# Designing a minibinder against a Bacillus DUF3168 protein

A phenylalanine on a loop marks one edge of the binding site on this target, a DUF3168 domain-containing protein from Bacillus. From there the site extends across a face of β-strands.

Target sequence: MRDLHKEIKQALENNQELVQLLGGKRIGRLFFDGDKKSPYITFSEVNNQDGDFVDDEVYTSVLLYQIDIWSKKPIAMQCKKEVDKVMKSLGFTRFSTADLYEPDTGIHHYGMRYRTKIRLYEGE

Starting 64-residue minibinder: MIEIYNEKDARKFFKDYVEVKLTGWLGKAKLKGIDYYYQDFTAKDKNGKTVKARVYLPISEFSQ

Predicted starting complex, target first:
């Protein structure tokens, strides 16, 4: 099974502008293991069960990832731009977003979903 | 559906699975007077069997 977990994490952590905005390499897959009072990013592979994407070739796979930016600071749009640069450089296209402001905590949450196709090795 | 009430337990639970995928956007719930965010996942084991899990994150973790 091919995934891009390591590639995505490394590419996000290597974007110096993003790391400065977050105040460190504050990026985790599924969860971030650190305090949540400063900005951070999580990324997760997304289940494509809703039928919006169809693999039309037997030897290719569609990979979907969601990138979530969590911040009380008004830097989420700057982080969004840098995340777009990273994901585009890895061959992803953004196809969905959801923004949520939580008044009880003051958290701004920007969720972005990206997709790409990868070729599966066949016979080797 | 398996319900998990903190990140530490979620990490332990997911260690035994080869695929963990998010299935929805962030949600909110109140359980016994405590406010939570939650996220829903599917997890596939090495035998191809899947389970659904909801991970609750206490909103107090995000307070200053």
């Amino acid at each position: 099974m091919r995934d891009l977990h390591k590639e995505i994490k490394q590419a996000l952590e290597n974007n110096q502008e993003l790391v400065q905005l977050l105040g460190g390499k504050r990026i985790g897959r599924l969860f971030f293991d650190g305090d949540k009072k400063s900005p951070y990013i999580t990324f997760s592979e997304v289940n494509n069960q809703d039928g919006d994407f169809v693999d039309d070739e037997v030897y290719t796979s569609v990979l979907l990832y969601q990138i979530d930016i969590w911040s009380k600071k008004p830097i989420a749009m700057q982080c969004k731009k840098e995340v777009d640069k990273v994901m585009k450089s890895l061959g992803f296209t953004r196809f969905s977003t959801a923004d949520l402001y939580e008044p009880d905590t003051g958290i701004h949450h920007y969720g972005m979903r990206y997709r790409t196709k990868i070729r599966l090795y066949e016979g080797e | 559906m398996i319900e998990i009430y903190n990140e530490k337990d979620a990490r332990k639970f997911f260690k035994d699975y080869v695929e963990v995928k998010l299935t929805g956007w962030l949600g909110k719930a109140k359980l016994k007077g405590i406010d939570y965010y939650y996220q829903d996942f599917t997890a596939k084991d090495k035998n191809g069997k899947t389970v659904k899990a909801r991970v609750y994150l206490p909103i107090s973790e995000f307070s200053q």

All structures here are predictions, and all outcomes are computed from them rather than measured. Each variant makes substitutions in the binder and is compared with the baseline, the best design up to that point.

1. What happens when Gly24Asp is paired with Phe41Met? Loop residue Gly24 grazes target Gln66 and Arg113, while strand residue Phe41 rests against target Leu30 and Phe31. The variant scores level with the baseline, which stays. Asp24 remains peripheral, Met41 keeps only Phe31, and binder Phe14 loses its Phe31 contact. This patch seems to tolerate some loosening.

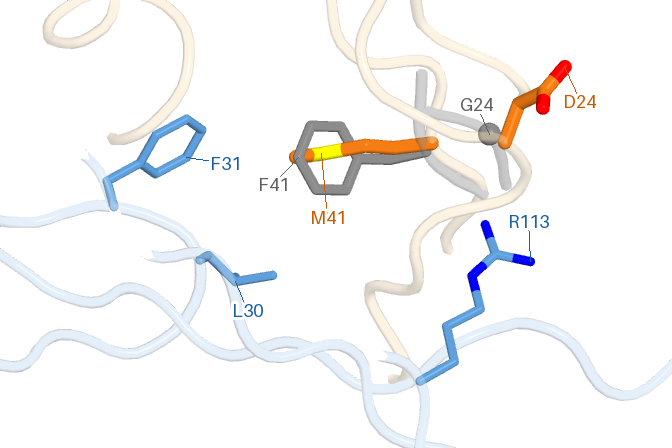
Phe41Met and Gly24Asp near target Leu30, Phe31 and Arg113, with old side chains gray, new ones orange and target residues blue. The close-ups each come from a single predicted structure, whose polar contacts are dashed; a bond that most other predictions lack is treated as absent in the text.

2. How does Gly24Trp fare at that same lightly engaged loop position? It scores below the baseline and is dropped. The binder has no reliable predicted placement, so its contacts cannot be read. The large indole may be too bulky for this loop.

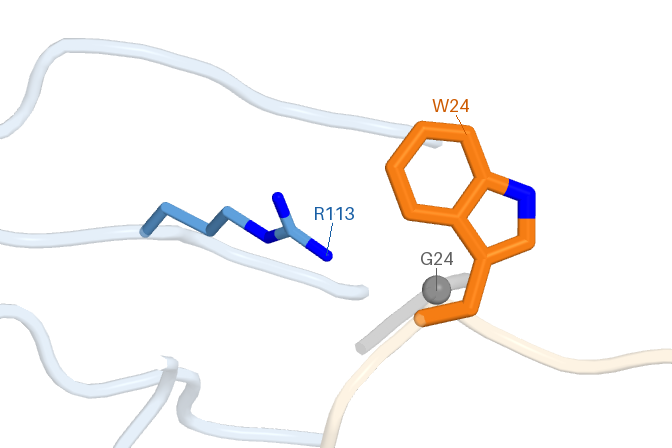
Gly24Trp beside target Arg113.

3. What about Gly24Ala, which adds a methyl group near target Gln66 and Arg113? The score is about the same, and glycine stays. Ala24 only brushes Arg113. Smaller side chains apparently fit here without contributing much.

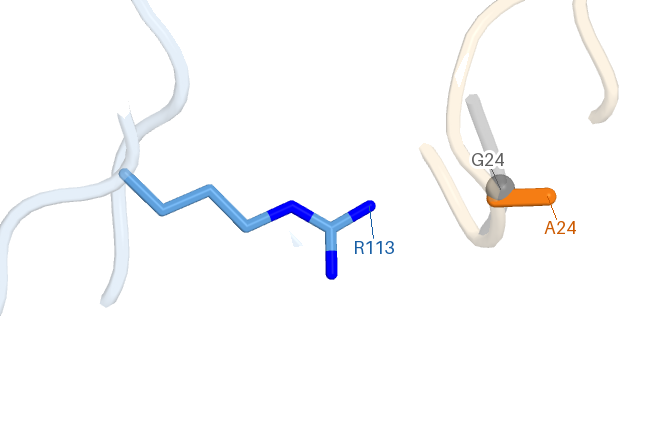
Gly24Ala beside target Arg113.

4. What follows from Lys21Tyr with Leu26Asn? Strand residue Lys21 lies along target Glu45, Val46 and Asn47, forming a salt bridge with Glu45, and loop residue Leu26 contacts target Trp70, Leu100 and His109. The pair scores far below the baseline and is discarded. No dependable complex emerges. Losing the charge pair or putting a polar amide against a largely hydrophobic patch could each be responsible.

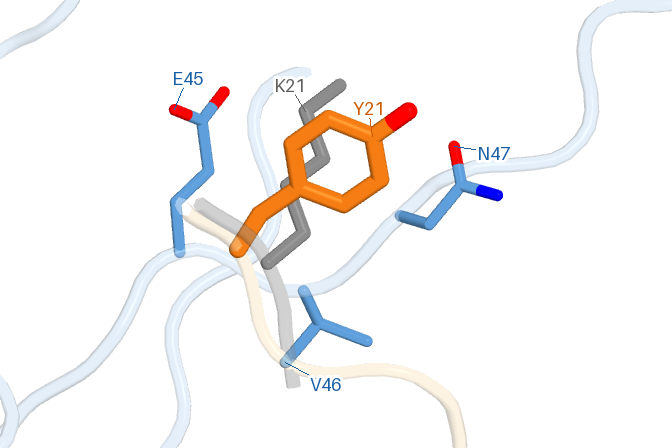
Lys21Tyr with target Glu45, Val46 and Asn47.

5. How do Glu19Asp and Leu22Phe perform in the same binder strand? Glu19 hardly reaches target Met1, whereas Leu22 sits against target Ser44 and Gln66 and makes backbone hydrogen bonds with Glu45 and Asn47. This variant scores below the baseline and is not kept. Its placement is uncertain. A bulkier ring might disturb the backbone pairing, though Glu19Asp cannot be ruled out.

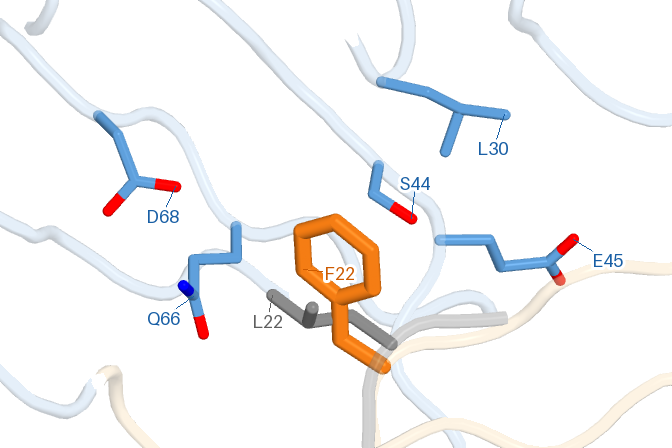
Leu22Phe among target Leu30, Ser44, Glu45, Gln66 and Asp68.

6. What do Ile59Lys and Glu61Asp do in the second helix? Ile59 touches target Thr105, and Glu61 forms a salt bridge with target Lys36. Together they score above the baseline, and both are carried forward. Lys59 keeps Thr105 and adds a salt bridge to target Glu102, while the shorter Asp61 only skims Lys36. A positive charge plausibly suits this acidic region, but neither substitution is tested alone.

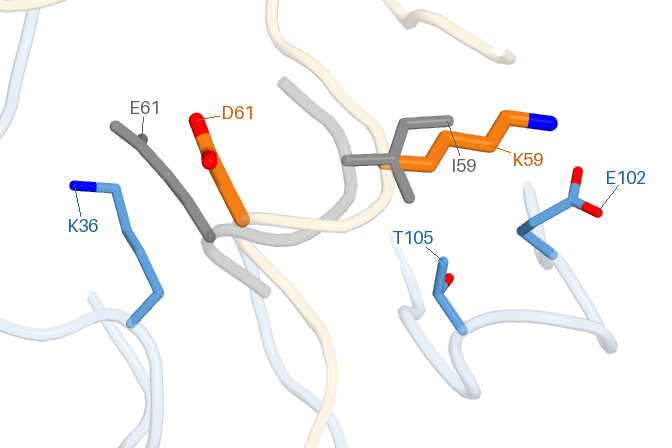
Ile59Lys and Glu61Asp with target Lys36, Glu102 and Thr105.

7. In the first helix, what is the effect of Glu7Arg with Phe14Met? Both original residues contact target Phe31, and Glu7 also pairs with target Lys36. The score falls below the baseline, so neither is adopted. Arg7 forms a salt bridge with target Asp33 instead, and Met14 contacts target Leu30. Both have left Phe31, a loss the new charge pair apparently cannot offset.

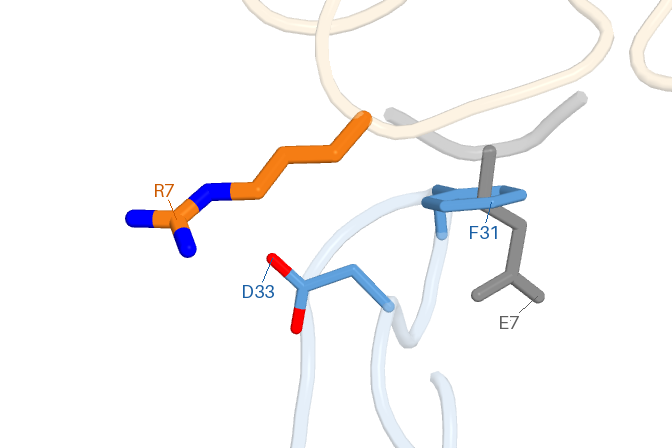
Glu7Arg near target Phe31 and Asp33, with the old binder overlaid on the new pose.

8. Where do Lys21Glu and Trp25Leu leave the design? Lys21 pairs with target Glu45, and the loop's Trp25 spreads across target Gln66, Ser96, Thr97, Ala98, Gly111 and Arg113. The variant scores far below the baseline and is set aside. The prediction finds no convincing arrangement. Glu21 would face a like charge, and leucine would cover less surface than tryptophan, so either could matter.

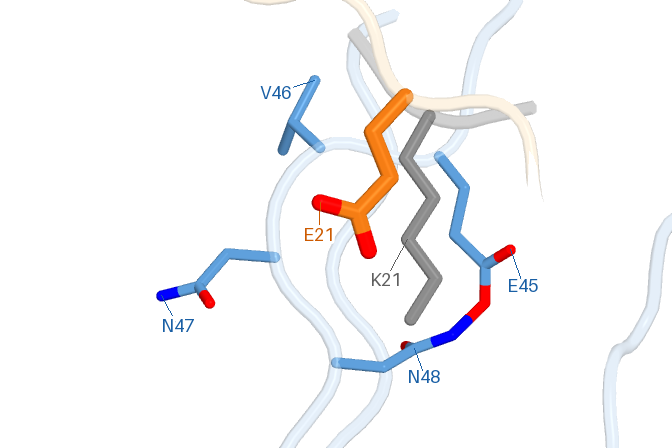
Lys21Glu near target Glu45, Val46, Asn47 and Asn48.

9. What does Tyr37Phe change? In the baseline this strand tyrosine contacts target Leu100 and Glu102 and hydrogen-bonds to target Thr105. Removing its hydroxyl scores above the baseline, and Phe37 is retained. The ring still meets Glu102, but the hydrogen bond is gone. The contacts do not explain the gain, although the bond may not have repaid the cost of shielding a polar group from water.

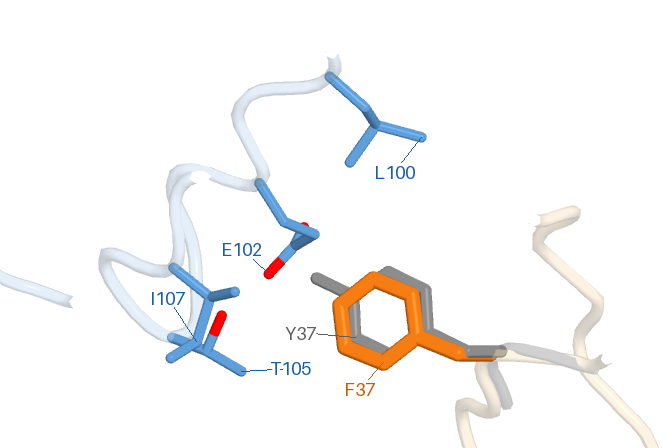
Tyr37Phe among target Leu100, Glu102, Thr105 and Ile107.

10. How does Trp25Ile combine with Lys59Ala? Trp25 covers the strand surface around target Ala98 and Gly111, and Lys59 contacts target Thr105 and pairs with Glu102. The result scores far below the baseline and is rejected. Ile25 merely grazes target Arg113, and Ala59 scarcely reaches Thr105. Binder Leu22, Leu26 and Phe37 pick up contacts, but these seem a poor exchange for a broad aromatic contact and a salt bridge.

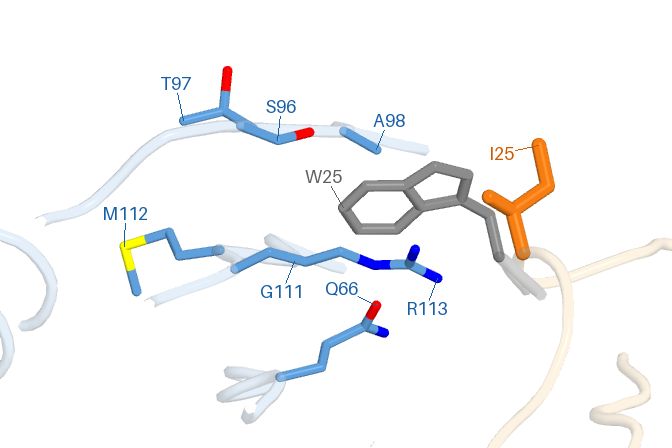
Trp25Ile over target Gln66, Ser96, Thr97, Ala98, Gly111, Met112 and Arg113.

11. What comes of Val51Gln and Leu57Ile in the binder's last strand? Val51 has no consistent target contact, and Leu57 just brushes target Trp70. The pair scores above the baseline and becomes part of it. Both positions remain as peripheral as before, while binder Asp61 now rests against target Lys36. The direct contacts offer no explanation, so the effect may work through the binder's own fold.

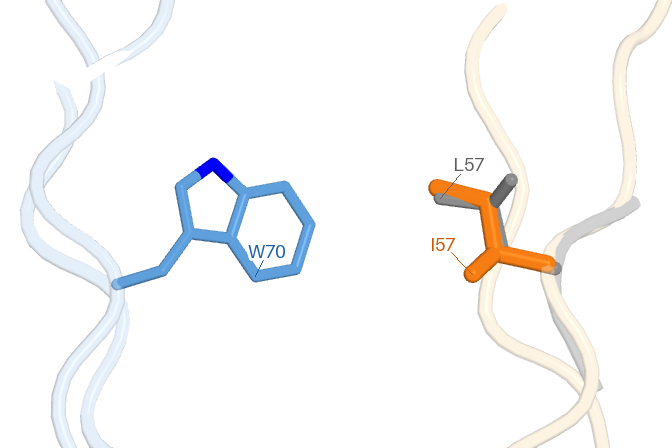
Leu57Ile near target Trp70.

12. What is the outcome of Val20Ala with Phe62Ser? Strand residue Val20 touches target Leu30. Phe62, in the second helix, nestles among target Lys36, Tyr40, Trp70 and Ile107, with a backbone hydrogen bond to target Lys72. This variant scores far below the baseline and goes no further. It yields no trustworthy placement. Both substitutions remove hydrophobic bulk, and Phe62 has more contacts to lose, but their shares are unknown.

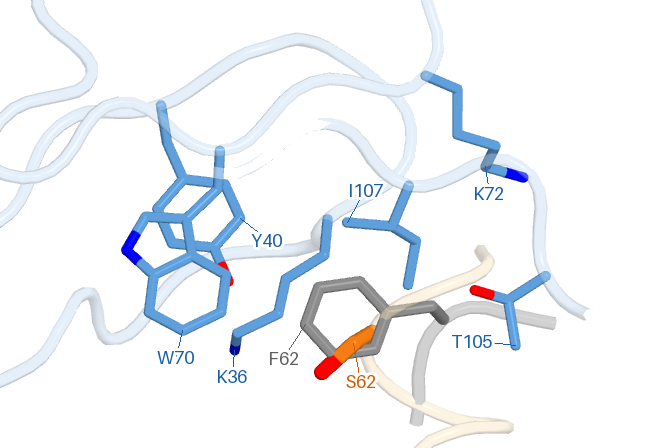
Phe62Ser among target Lys36, Tyr40, Trp70, Lys72, Thr105 and Ile107.

13. How do the strand substitutions Gln39Leu and Thr42Lys compare? Gln39 lightly touches target Leu30, Asp68 and Trp70, and Thr42 now only skims target Asn47. They score about even with the baseline, which is unchanged. Leu39 makes no lasting contact, and Lys42 still just reaches Asn47. Neither position seems to carry much of the interface.

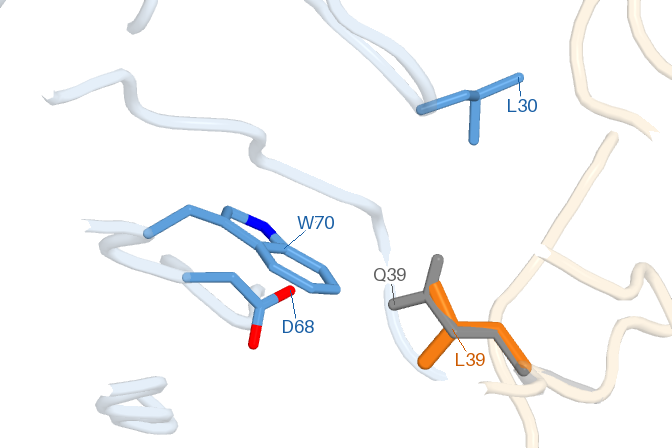
Gln39Leu near target Leu30, Asp68 and Trp70.

14. What results from Glu7Phe plus Ala10Ile? Both first-helix positions contact target Phe31, and Glu7 also has its salt bridge to target Lys36. The combination scores far below the baseline and is dropped. Both new side chains touch Phe31, and Phe7 reaches target Asp33, but the Lys36 bridge is gone. Farther away, binder Lys21 loses its bridge to target Glu45, and binder Gly24 loses a backbone hydrogen bond to target Arg113. The added bulk may shift the whole binder.

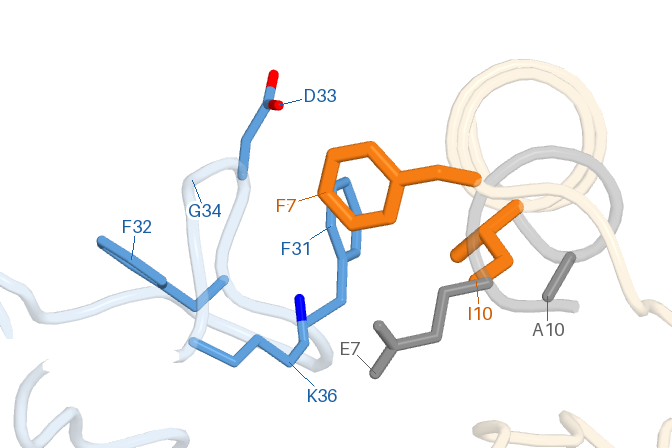
Glu7Phe and Ala10Ile beside target Phe31, Phe32, Asp33, Gly34 and Lys36.

15. How does Leu26Phe fare alongside Phe37Tyr? Leu26 currently contacts target Trp70 and His109, and Phe37 contacts target Glu102 and Ile107. The score lands far below the baseline, and both are discarded. Phe26 additionally meets target Asp68, while Tyr37 regains its Thr105 hydrogen bond and trades Ile107 for Trp70. Binder Gly24, Lys28 and Asp61 each lose an interaction. Tyrosine was already the less favored choice at 37, and crowding at 26 may add to the cost.

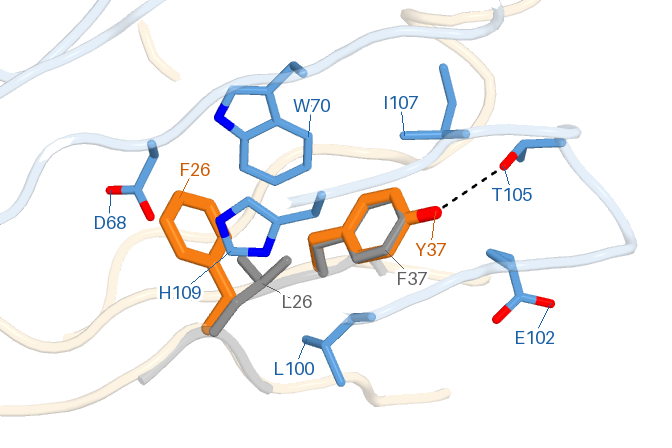
Leu26Phe and Phe37Tyr among target Asp68, Trp70, Leu100, Glu102, Thr105, Ile107 and His109.

16. What does Ala10Ile do alone, replacing the methyl group that meets target Phe31? It scores far below the baseline, so alanine stays. Ile10 touches target Leu30 as well as Phe31, but binder Glu7 and Phe14 both lose Phe31. Glu7 also gives up target Lys36 and approaches the like-charged target Asp33. Isoleucine probably wedges the helix out of position, which could also account for the result in variant 14.

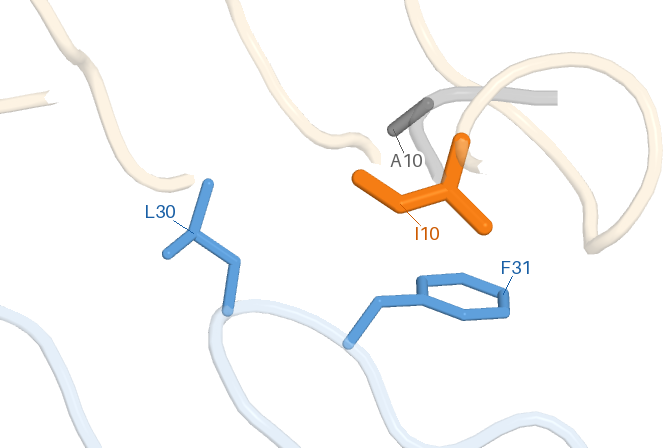
Ala10Ile near target Leu30 and Phe31, with the old binder overlaid on the new pose.

17. What happens with Phe14Tyr, which adds a hydroxyl to a first-helix ring lying against target Phe31? It scores below the baseline and is not adopted. Tyr14 contacts target Leu30 and Phe31, yet binder Glu7 and Ala10 lose Phe31, and binder Lys21 loses its salt bridge. Even one extra atom appears able to unsettle this cluster.

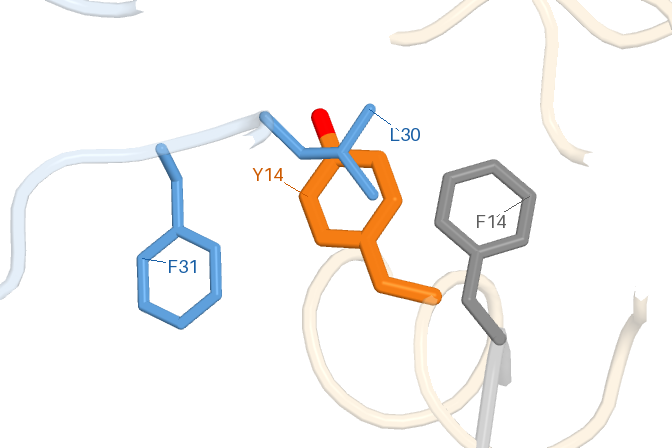
Phe14Tyr with target Leu30 and Phe31.

18. What do Arg11Trp and Lys28Arg bring? Arg11, in the first helix, forms a salt bridge with target Asp33, while strand residue Lys28 contacts target Leu100 and pairs with Glu102. The variant scores on a par with the baseline, which stands. Trp11 exchanges its bridge for contact with target Leu30 and Phe31, and Arg28 preserves the lysine's interactions. The exchange seems roughly even.

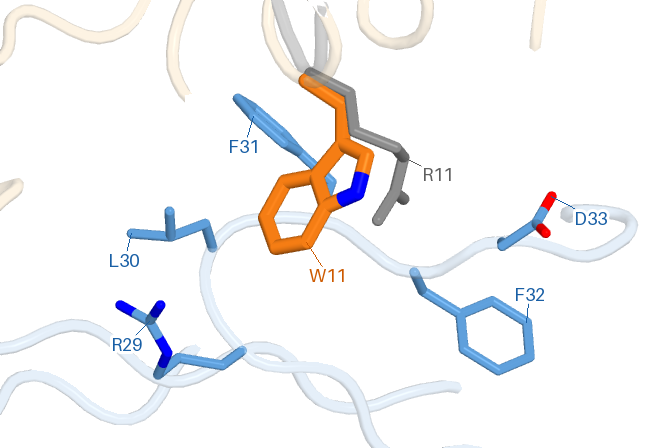
Arg11Trp beside target Arg29, Leu30, Phe31, Phe32 and Asp33.

The best design overall is variant 11, carrying Tyr37Phe, Val51Gln, Leu57Ile, Ile59Lys and Glu61Asp. It scores far above the starting design, and its interface is predicted with confidence.

Final sequence: MIEIYNEKDARKFFKDYVEVKLTGWLGKAKLKGIDYFYQDFTAKDKNGKTQKARVYIPKSDFSQ

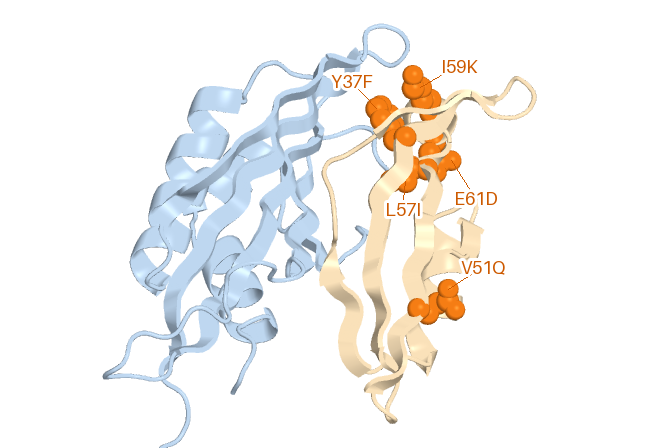
The final complex, with the target pale blue, the binder pale orange and side chains that differ from the start as orange spheres.

The predictions favor a close fit around target Leu30 and Phe31, supplied by binder Glu7, Ala10, Phe14, Val20, Phe41 and Val55. Position 10 does best kept small, and position 14 prefers phenylalanine to tyrosine.

Across the target's strands, they favor Leu22 with its backbone pairing, a broad Trp25 over target Ala98 and Gly111, and Leu26 and Phe62 against target Trp70. Support for these comes from contacts and paired substitutions, so their individual importance is uncertain. Position 37 prefers phenylalanine, despite the hydrogen bond tyrosine offers.

The favored charges complement the target: binder Lys21 faces Glu45, Lys28 and Lys59 face Glu102, and Glu7 faces Lys36. The computed results argue against extra bulk at binder positions 10 and 24, shrinking the aromatics at 25 and 62, and gaining one contact at the expense of those around it.